The site on this target, a TlpA family protein disulfide reductase from Emticicia, poses a problem of mixed chemistry. A tryptophan and several aliphatic side chains offer nonpolar surface, but among them lie backbone groups that need hydrogen-bond partners, with arginines on the flanks. A binder has to cover the greasy patch while satisfying its polar neighbours.

Target sequence: MCKSLSLKKIRFNIDELISTGQRVKTLTEILNNQLTYIDFWASWCVPCRQEMPDSKKLAIDYKNKGINFVYISMDHNPVAWQKAIKQIGLSETHNYLLPKGNDSEIAKKLKIVAIPRYIIMDKEGRIVNSDAPRPSDPKIREVFDDMLKK

Starting binder, a nanobody: QVQLVESGGGLVQAGGSLRLSCAASERLSSNYAMGWFRQAPGKEREFVAAISWSGSSTDYADSVKGRFTISRDNNKNTISLQMNSLKPEDTAVYYCAAWRYDPKGNVVFLSFHWGQGTQVTVSS

The predicted pose of the binder on its target:
């Protein structure tokens, strides 16, 4: 069943996200004024990590087409998060930590009960797709291509 | 309600070995995986190893890869962690865990079951 939160603006300014450079960011800042594909993952999540090769290829294929790729870790252990980034080769991507993990306001409002979870937001922070296809699913490319024609 | 009971912890000199075991109080369904996490004093709990229901798929934290081996017995109720070449930084309380995958293969947060933990101390 597809649960639509399409075109509803979600306000997430209560939660603070931490970049790899240890700077605090808001959700609005990480959208970088672009259509954004958000990957909610954790270092201990095997199926999340199994998607990362396809995710990296997807990001390369769309890097100059106006889609921002963002990885939000729900790890409570920041050391494990940083080690996993290096191990799976995400150092060149936009990585953030959500220190409260599944207890965060973001996770509650998006009803993130299982990971990996993929969400597409527009540049204004509206949820365009609250349960987007995973990187290994070819449907994600159809979704991106359709959105980019608009 | 499933209970997980760890055993096999203790004191060992650096370079030594220990084998931990974890038994589930009842049979877990085939959509469950099991594994080990650990928590050193003053640190957050961290992932160590995981094994699928069938035993065919395993995963390890980089810090233990090549030294630790996770296994699951034939009845699927017990997992073990063989810990070789132990280092002082392996000192922690080791927790057995079990968690469920949803039909999409995603890890369900509220499905985690945890054991009480077993202390492993590695002296230099």
């Amino acid at each position: 069943m597809c649960k639509s939160l399409s075109l509803k603006k979600i306000r997430f300014n209560i939660d603070e996200l931490i970049s790899t450079g240890q700077r605090v960011k808001t959700l609005t800042e990480i959208l970088n004024n672009q259509l954004t594909y958000i990957d909610f993952w954790a270092s201990w999540c095997v199926p999340c990590r199994q998607e990362m090769p396809d995710s990296k290829k997807l990001a390369i294929d769309y890097k100059n087409k106006g889609i921002n790729f963002v990885y939000i870790s729900m790890d409570h252990n920041p050391v494990a998060w940083q080690k996993a980034i290096k191990q799976i080769g995400l150092s060149e991507t936009h990585n953030y930590l959500l220190p409260k993990g599944n207890d965060s306001e973001i996770a509650k409002k998006l009803k993130i009960v299982a990971i990996p979870r993929y969400i597409i937001m527009d540049k204004e922070g509206r949820i365009v797709n609250s349960d987007a296809p995973r990187p290994s699913d070819p449907k994600i490319r159809e979704v991106f291509d359709d959105m980019l024609k608009k | 309600q499933v209970q997980l009971v760890e055993s096999g912890g203790g004191l060992v000199q650096a370079g030594g070995s220990l084998r931990l075991s974890c038994a589930a109080s009842e049979r877990l369904s085939s959509n469950y995986a099991m594994g080990w996490f650990r928590q050193a004093p003053g640190k957050e709990r961290e992932f160590v190893a995981a094994i699928s229901w069938s035993g065919s798929s395993t995963d390890y934290a980089d810090s233990v890869k090549g030294r630790f081996t996770i296994s699951r017995d034939n009845n699927k109720n017990t997992i073990s962690l063989q810990m070789n070449s132990l280092k002082p930084e392996d000192t922690a309380v080791y927790y057995c865990a079990a968690w469920r995958y949803d039909p999409k293969g995603n890890v369900v947060f509220l499905s985690f079951h945890w054991g009480q933990g077993t202390q492993v101390t590695v002296s230099s």

Residues are numbered sequentially along each chain, without an antibody numbering scheme. All structures and effects on binding here are computed, reflecting how a structure prediction model judges the interface.

At the start, the binder's CDR3 loop lies along target residues Ile112 to Pro116 and reaches the target's Trp44, which the framework residues Phe37 and Phe47 also contact. In CDR2, Asp59 forms a salt bridge with the target's Arg49. Each step alters the current lead, the best design so far, and is compared with it.

## Step 1: V107P

The binder's Val107, in CDR3, packs against the target's Trp44 and Pro47 and makes a backbone hydrogen bond with Ile115. Proline here is expected to reduce affinity sharply, so the starting design remains the lead. No reliable pose emerges. Proline lacks an amide hydrogen and restricts the backbone, which probably disrupts the pairing with Ile115.

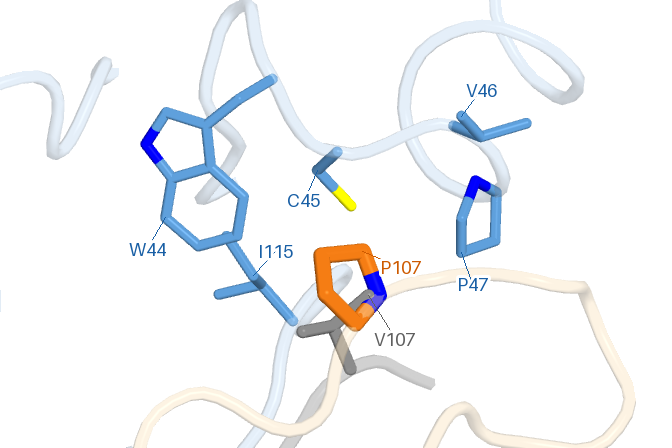
V107P laid onto the earlier pose near target Trp44, Pro47 and Ile115, with the old side chain gray, the new one orange and target residues blue. In every panel, a dashed line is a polar contact in that particular model; the text goes by what most predictions agree on, which may be fewer bonds.

## Step 2: F112Y

Phe112, late in the binder's CDR3, rests against the target's Trp44. Adding a hydroxyl to its ring brings a large predicted loss of affinity, and the substitution is dropped. The binder can no longer be placed with confidence. One possibility is that the hydroxyl lands in nonpolar surroundings with no partner to replace water.

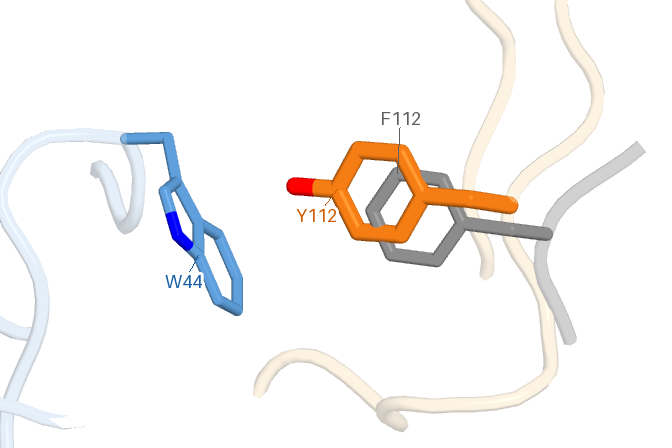
F112Y beside the target's Trp44.

## Step 3: Y101V + F112L

Two CDR3 aromatics become aliphatic: Tyr101, which contacts the target's Pro47, and Phe112, which contacts Trp44. The pair is expected to reduce affinity greatly and is not kept. The pose is uncertain. Losing flat surfaces against the target's rings could be responsible, but the two effects cannot be separated.

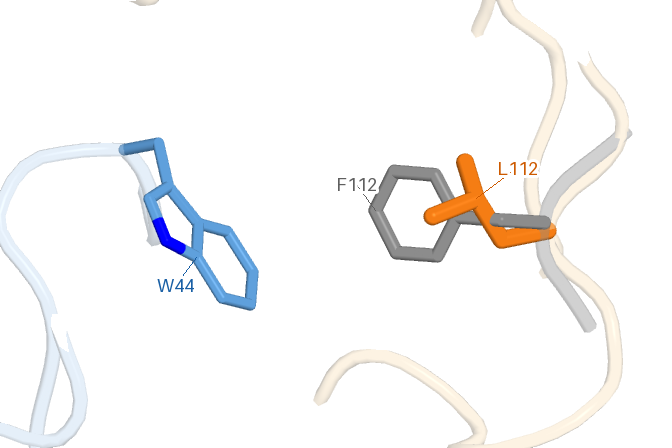
F112L laid onto the earlier pose, next to target Trp44.

## Step 4: V107F

This substitution puts a phenyl ring in place of the binder's Val107, which sits against the target's Trp44 and Pro47 and pairs with the Ile115 backbone. Predicted affinity falls steeply, and the lead stands. With no dependable pose, the reason is a guess: a large, wholly nonpolar ring may fit poorly where the compact valine sits.

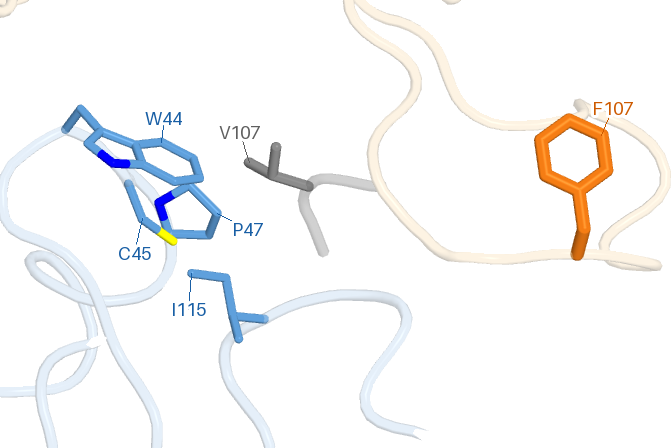
V107F laid onto the earlier pose among target Trp44, Cys45, Pro47 and Ile115.

## Step 5: F109R

The binder's Phe109, in CDR3, fills a hollow lined by the target's Trp44, Met74, Asn102 and Ile112 to Ile115, and its backbone hydrogen-bonds to that of Val113. Arginine is expected to reduce affinity and is discarded. No clear binding mode is found. A charged group is probably costly to bury in such a nonpolar hollow.

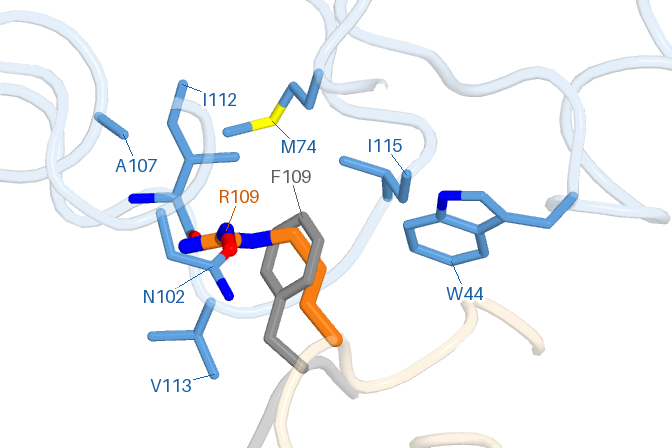
F109R with target Trp44, Met74, Asn102, Ile112, Val113 and Ile115.

## Step 6: V107P + F109R

These substitutions together replace Val107 and Phe109, the binder residues that contact the target's Trp44 and pair with the backbone of Ile115 and Val113, respectively. A severe drop in affinity is predicted, leaving the lead unchanged. The pose is again unresolved. Each substitution is unfavorable alone, and neither appears to rescue the other.

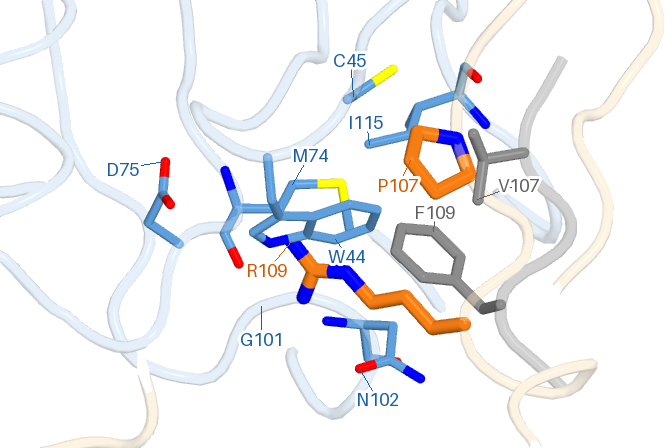
V107P + F109R laid onto the earlier pose near target Trp44, Cys45, Met74, Asn102 and Ile115.

## Step 7: V108A + F112L

Both CDR3 side chains shrink: Val108, which only grazes the target's Val113 and Ala114, and Phe112, which lies against Trp44. The combination is expected to reduce affinity substantially and is set aside. It yields no trustworthy pose. F112L is shared with step 3, making it a suspect, though neither step isolates it.

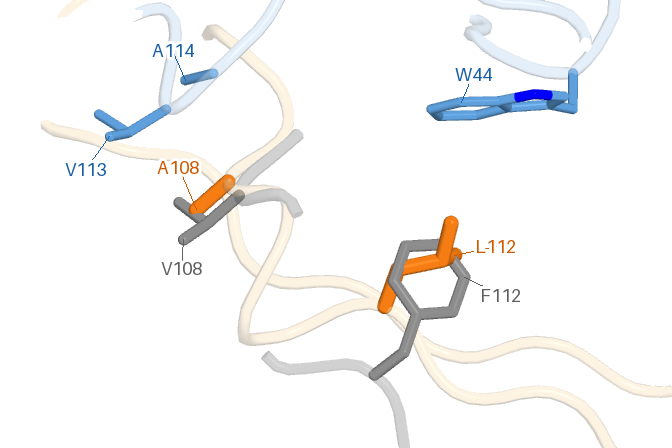
V108A + F112L with target Trp44, Val113 and Ala114.

## Step 8: D102L

Asp102, in the binder's CDR3, makes only glancing contact with the target's Ala114. With leucine there, expected affinity is far lower, and the aspartate stays. The complex is not confidently modelled, and so slight a contact does not explain the loss. The aspartate may help shape the loop itself.

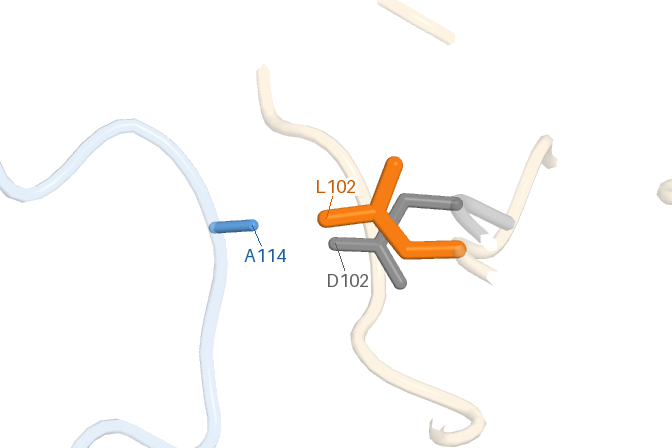
D102L near the target's Ala114.

## Step 9: F109V

Valine replaces the binder's Phe109, the ring in the hollow between the target's Trp44, Met74 and Ile115. This is expected to reduce affinity, so it is not carried forward. Val109 keeps the Val113 backbone bond and contacts with Asn102, Val113 and Ile115, but loses Trp44, Met74, Ile112 and Ala114. The binder's Leu110 picks up Asn102, while its Lys104 loses a backbone hydrogen bond to Arg134. Valine seems too short to fill the hollow.

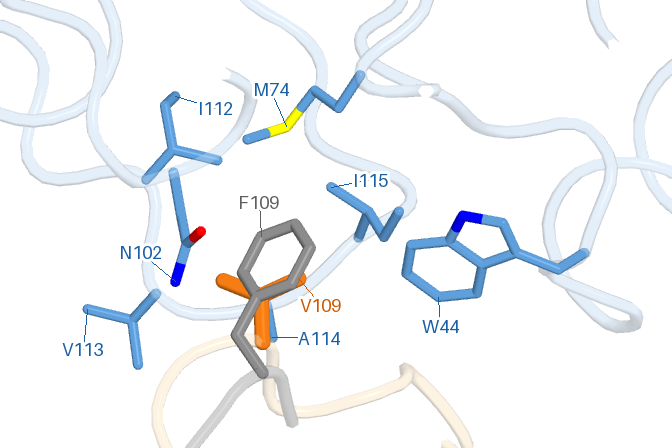
F109V with target Trp44, Met74, Asn102 and Ile112 to Ile115.

## Step 10: F109P

Proline now takes the place of the binder's Phe109, which both fills the hollow and pairs with the target's Val113 backbone. The predicted loss of affinity is large, and the starting design is retained. No convincing pose results. Proline probably gives up the backbone pairing as well as the packing, which would explain why it fares worse than valine.

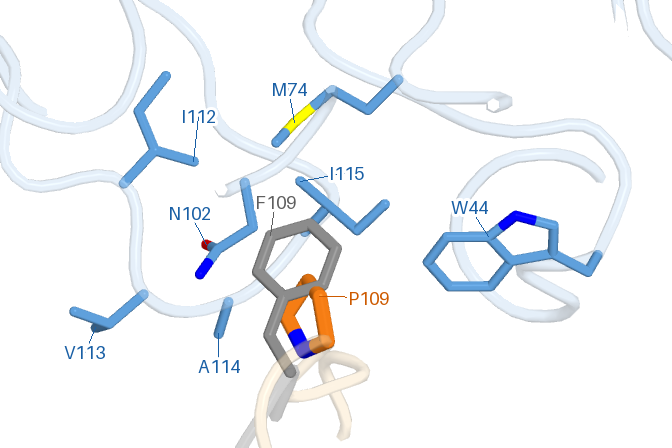
F109P among target Trp44, Met74, Asn102 and Ile112 to Ile115.

## Step 11: V107H

Histidine is tried at the binder's Val107, the residue against the target's Trp44 and Pro47 that pairs with Ile115. The substitution is expected to enhance affinity, and this variant becomes the current lead.

The pose shifts. His107 packs against the target's Ile115 and Pro116 and hydrogen-bonds to Arg134, while the binder's Val108 moves onto Trp44. The binder's Asn106 gains a backbone hydrogen bond to Arg134, and its Glu46 meets Asn77. In exchange, binder Asp59 loses Val46 and Arg49, and Lys104 loses its salt bridge with the target's Asp131. Unlike proline or phenylalanine, histidine has a polar ring, which may favor this new arrangement beside the arginine.

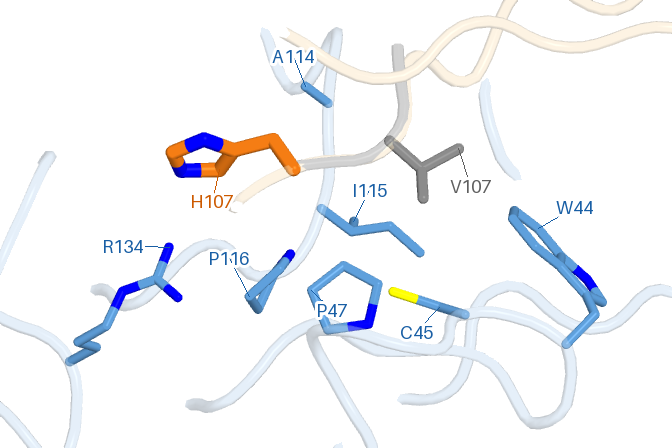
V107H with target Trp44, Pro47, Ile115, Pro116 and Arg134.

## Step 12: G105K + N106K

In the lead's CDR3, Gly105 just brushes the target's Pro47, and Asn106 hydrogen-bonds through its backbone to Arg134. Changing both to lysine is expected to enhance affinity, and the pair joins V107H in the lead.

Both lysines make backbone hydrogen bonds to Arg134, and the salt bridge from binder Asp59 to Arg49 returns. His107 gives up Pro116 and Arg134 and settles against Ala114. Since the lysines bind through their backbone, loop shape is a likelier cause than charge. Neither can be credited alone.

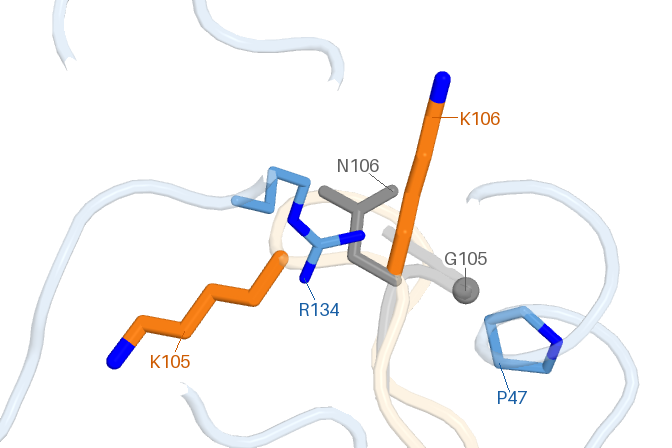
G105K + N106K with target Pro47 and Arg134.

## Step 13: F112L

The binder's Phe112 still lies against the target's Trp44, and this time leucine is its replacement with no accompanying change. Predicted affinity declines, so phenylalanine is kept. Leu112 does reach Trp44, but a branched side chain probably covers the indole less well than a flat ring. Given the tyrosine result, the position seems to prefer an aromatic with no polar group.

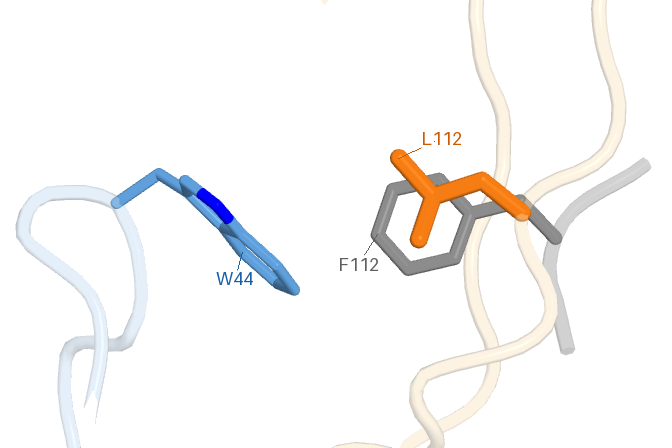
F112L against the target's Trp44.

## Step 14: A33I

Ala33, in the binder's CDR1, has no consistent contact with the target. Isoleucine here is expected to enhance affinity greatly, and it enters the lead. Ile33 makes no lasting target contact either; the one gain is that the binder's Val108 now packs against Cys45. That hardly explains so large an effect. The bigger side chain may brace CDR3 from within the nanobody.

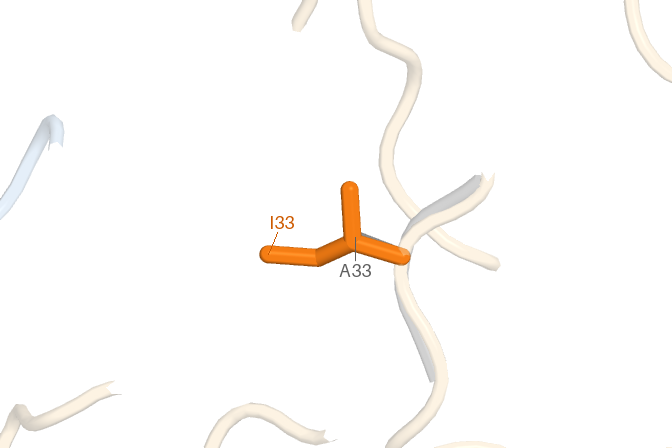
A33I, with no target residue close enough to be drawn.

## Step 15: Y101F

This substitution removes the hydroxyl from the binder's Tyr101, which lies against the target's Pro47. Expected affinity is essentially unchanged, and the lead keeps tyrosine. Phe101 makes the same contact, suggesting that the ring does the packing and the hydroxyl adds little.

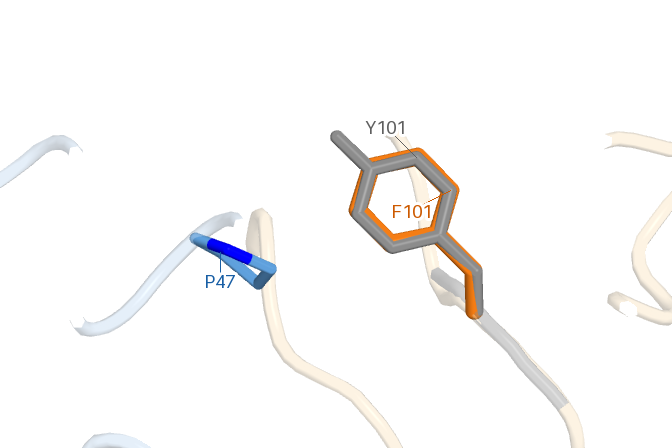
Y101F beside the target's Pro47.

## Step 16: L110Y

In the current lead, the binder's Leu110 occupies the hollow once held by Phe109, contacting the target's Trp44, Asn102, Ile112, Val113 and Ile115 and pairing with the Val113 backbone. Tyrosine is expected to reduce affinity markedly and is not adopted. Tyr110 keeps the backbone pairing, reaches Met74 and hydrogen-bonds to its backbone, but loses packing with Ile112 and Val113. The new bond apparently does not repay a poorer nonpolar fit.

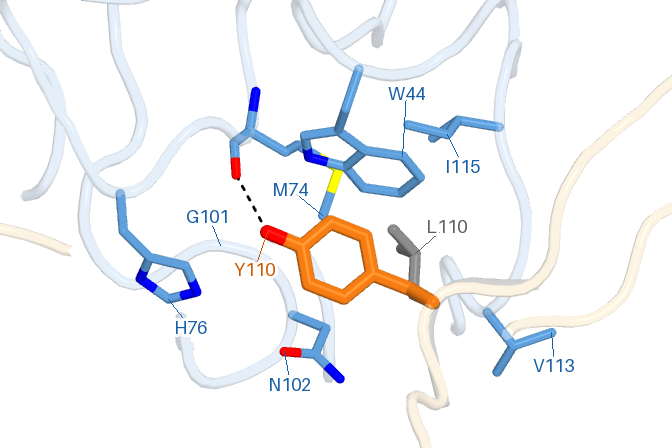
L110Y with target Trp44, Met74, Asn102, Val113 and Ile115.

## What the target wants

The best design is the lead from step 14, carrying A33I + G105K + N106K + V107H. Its interface is confidently modelled, and its predicted affinity is far above that of the start.

Final sequence: QVQLVESGGGLVQAGGSLRLSCAASERLSSNYIMGWFRQAPGKEREFVAAISWSGSSTDYADSVKGRFTISRDNNKNTISLQMNSLKPEDTAVYYCAAWRYDPKKKHVFLSFHWGQGTQVTVSS

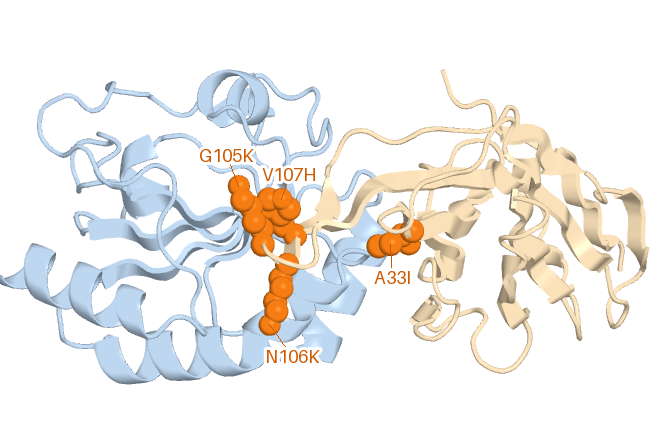
The final complex, with the target pale blue, the binder pale orange and the side chains that differ from the start as orange spheres.

The predictions favor a binder that surrounds the target's Trp44 with nonpolar side chains, here Phe37, Phe47, Val108, Leu110 and Phe112. They also favor a CDR3 backbone paired with the target's Ile115 and Val113, each bond accompanied by a hydrophobic side chain. Val107 and Phe109 fill these roles at the start, and Val108 and Leu110 at the end, so what a position needs depends on how the loop sits.

Around this core, the preferred design has an aromatic ring at 101 against the target's Pro47, histidine at 107, backbone hydrogen bonds from 105 and 106 to Arg134, and Asp59 facing Arg49. Away from the contact surface, isoleucine is strongly favored over alanine at 33.

The predictions argue against proline where the backbone pairs, phenylalanine in place of Val107, leucine in place of Asp102, and tyrosine or leucine at 112. In the hollow beside Trp44, they favor an ample nonpolar side chain over one that is short, charged or tipped with a hydroxyl.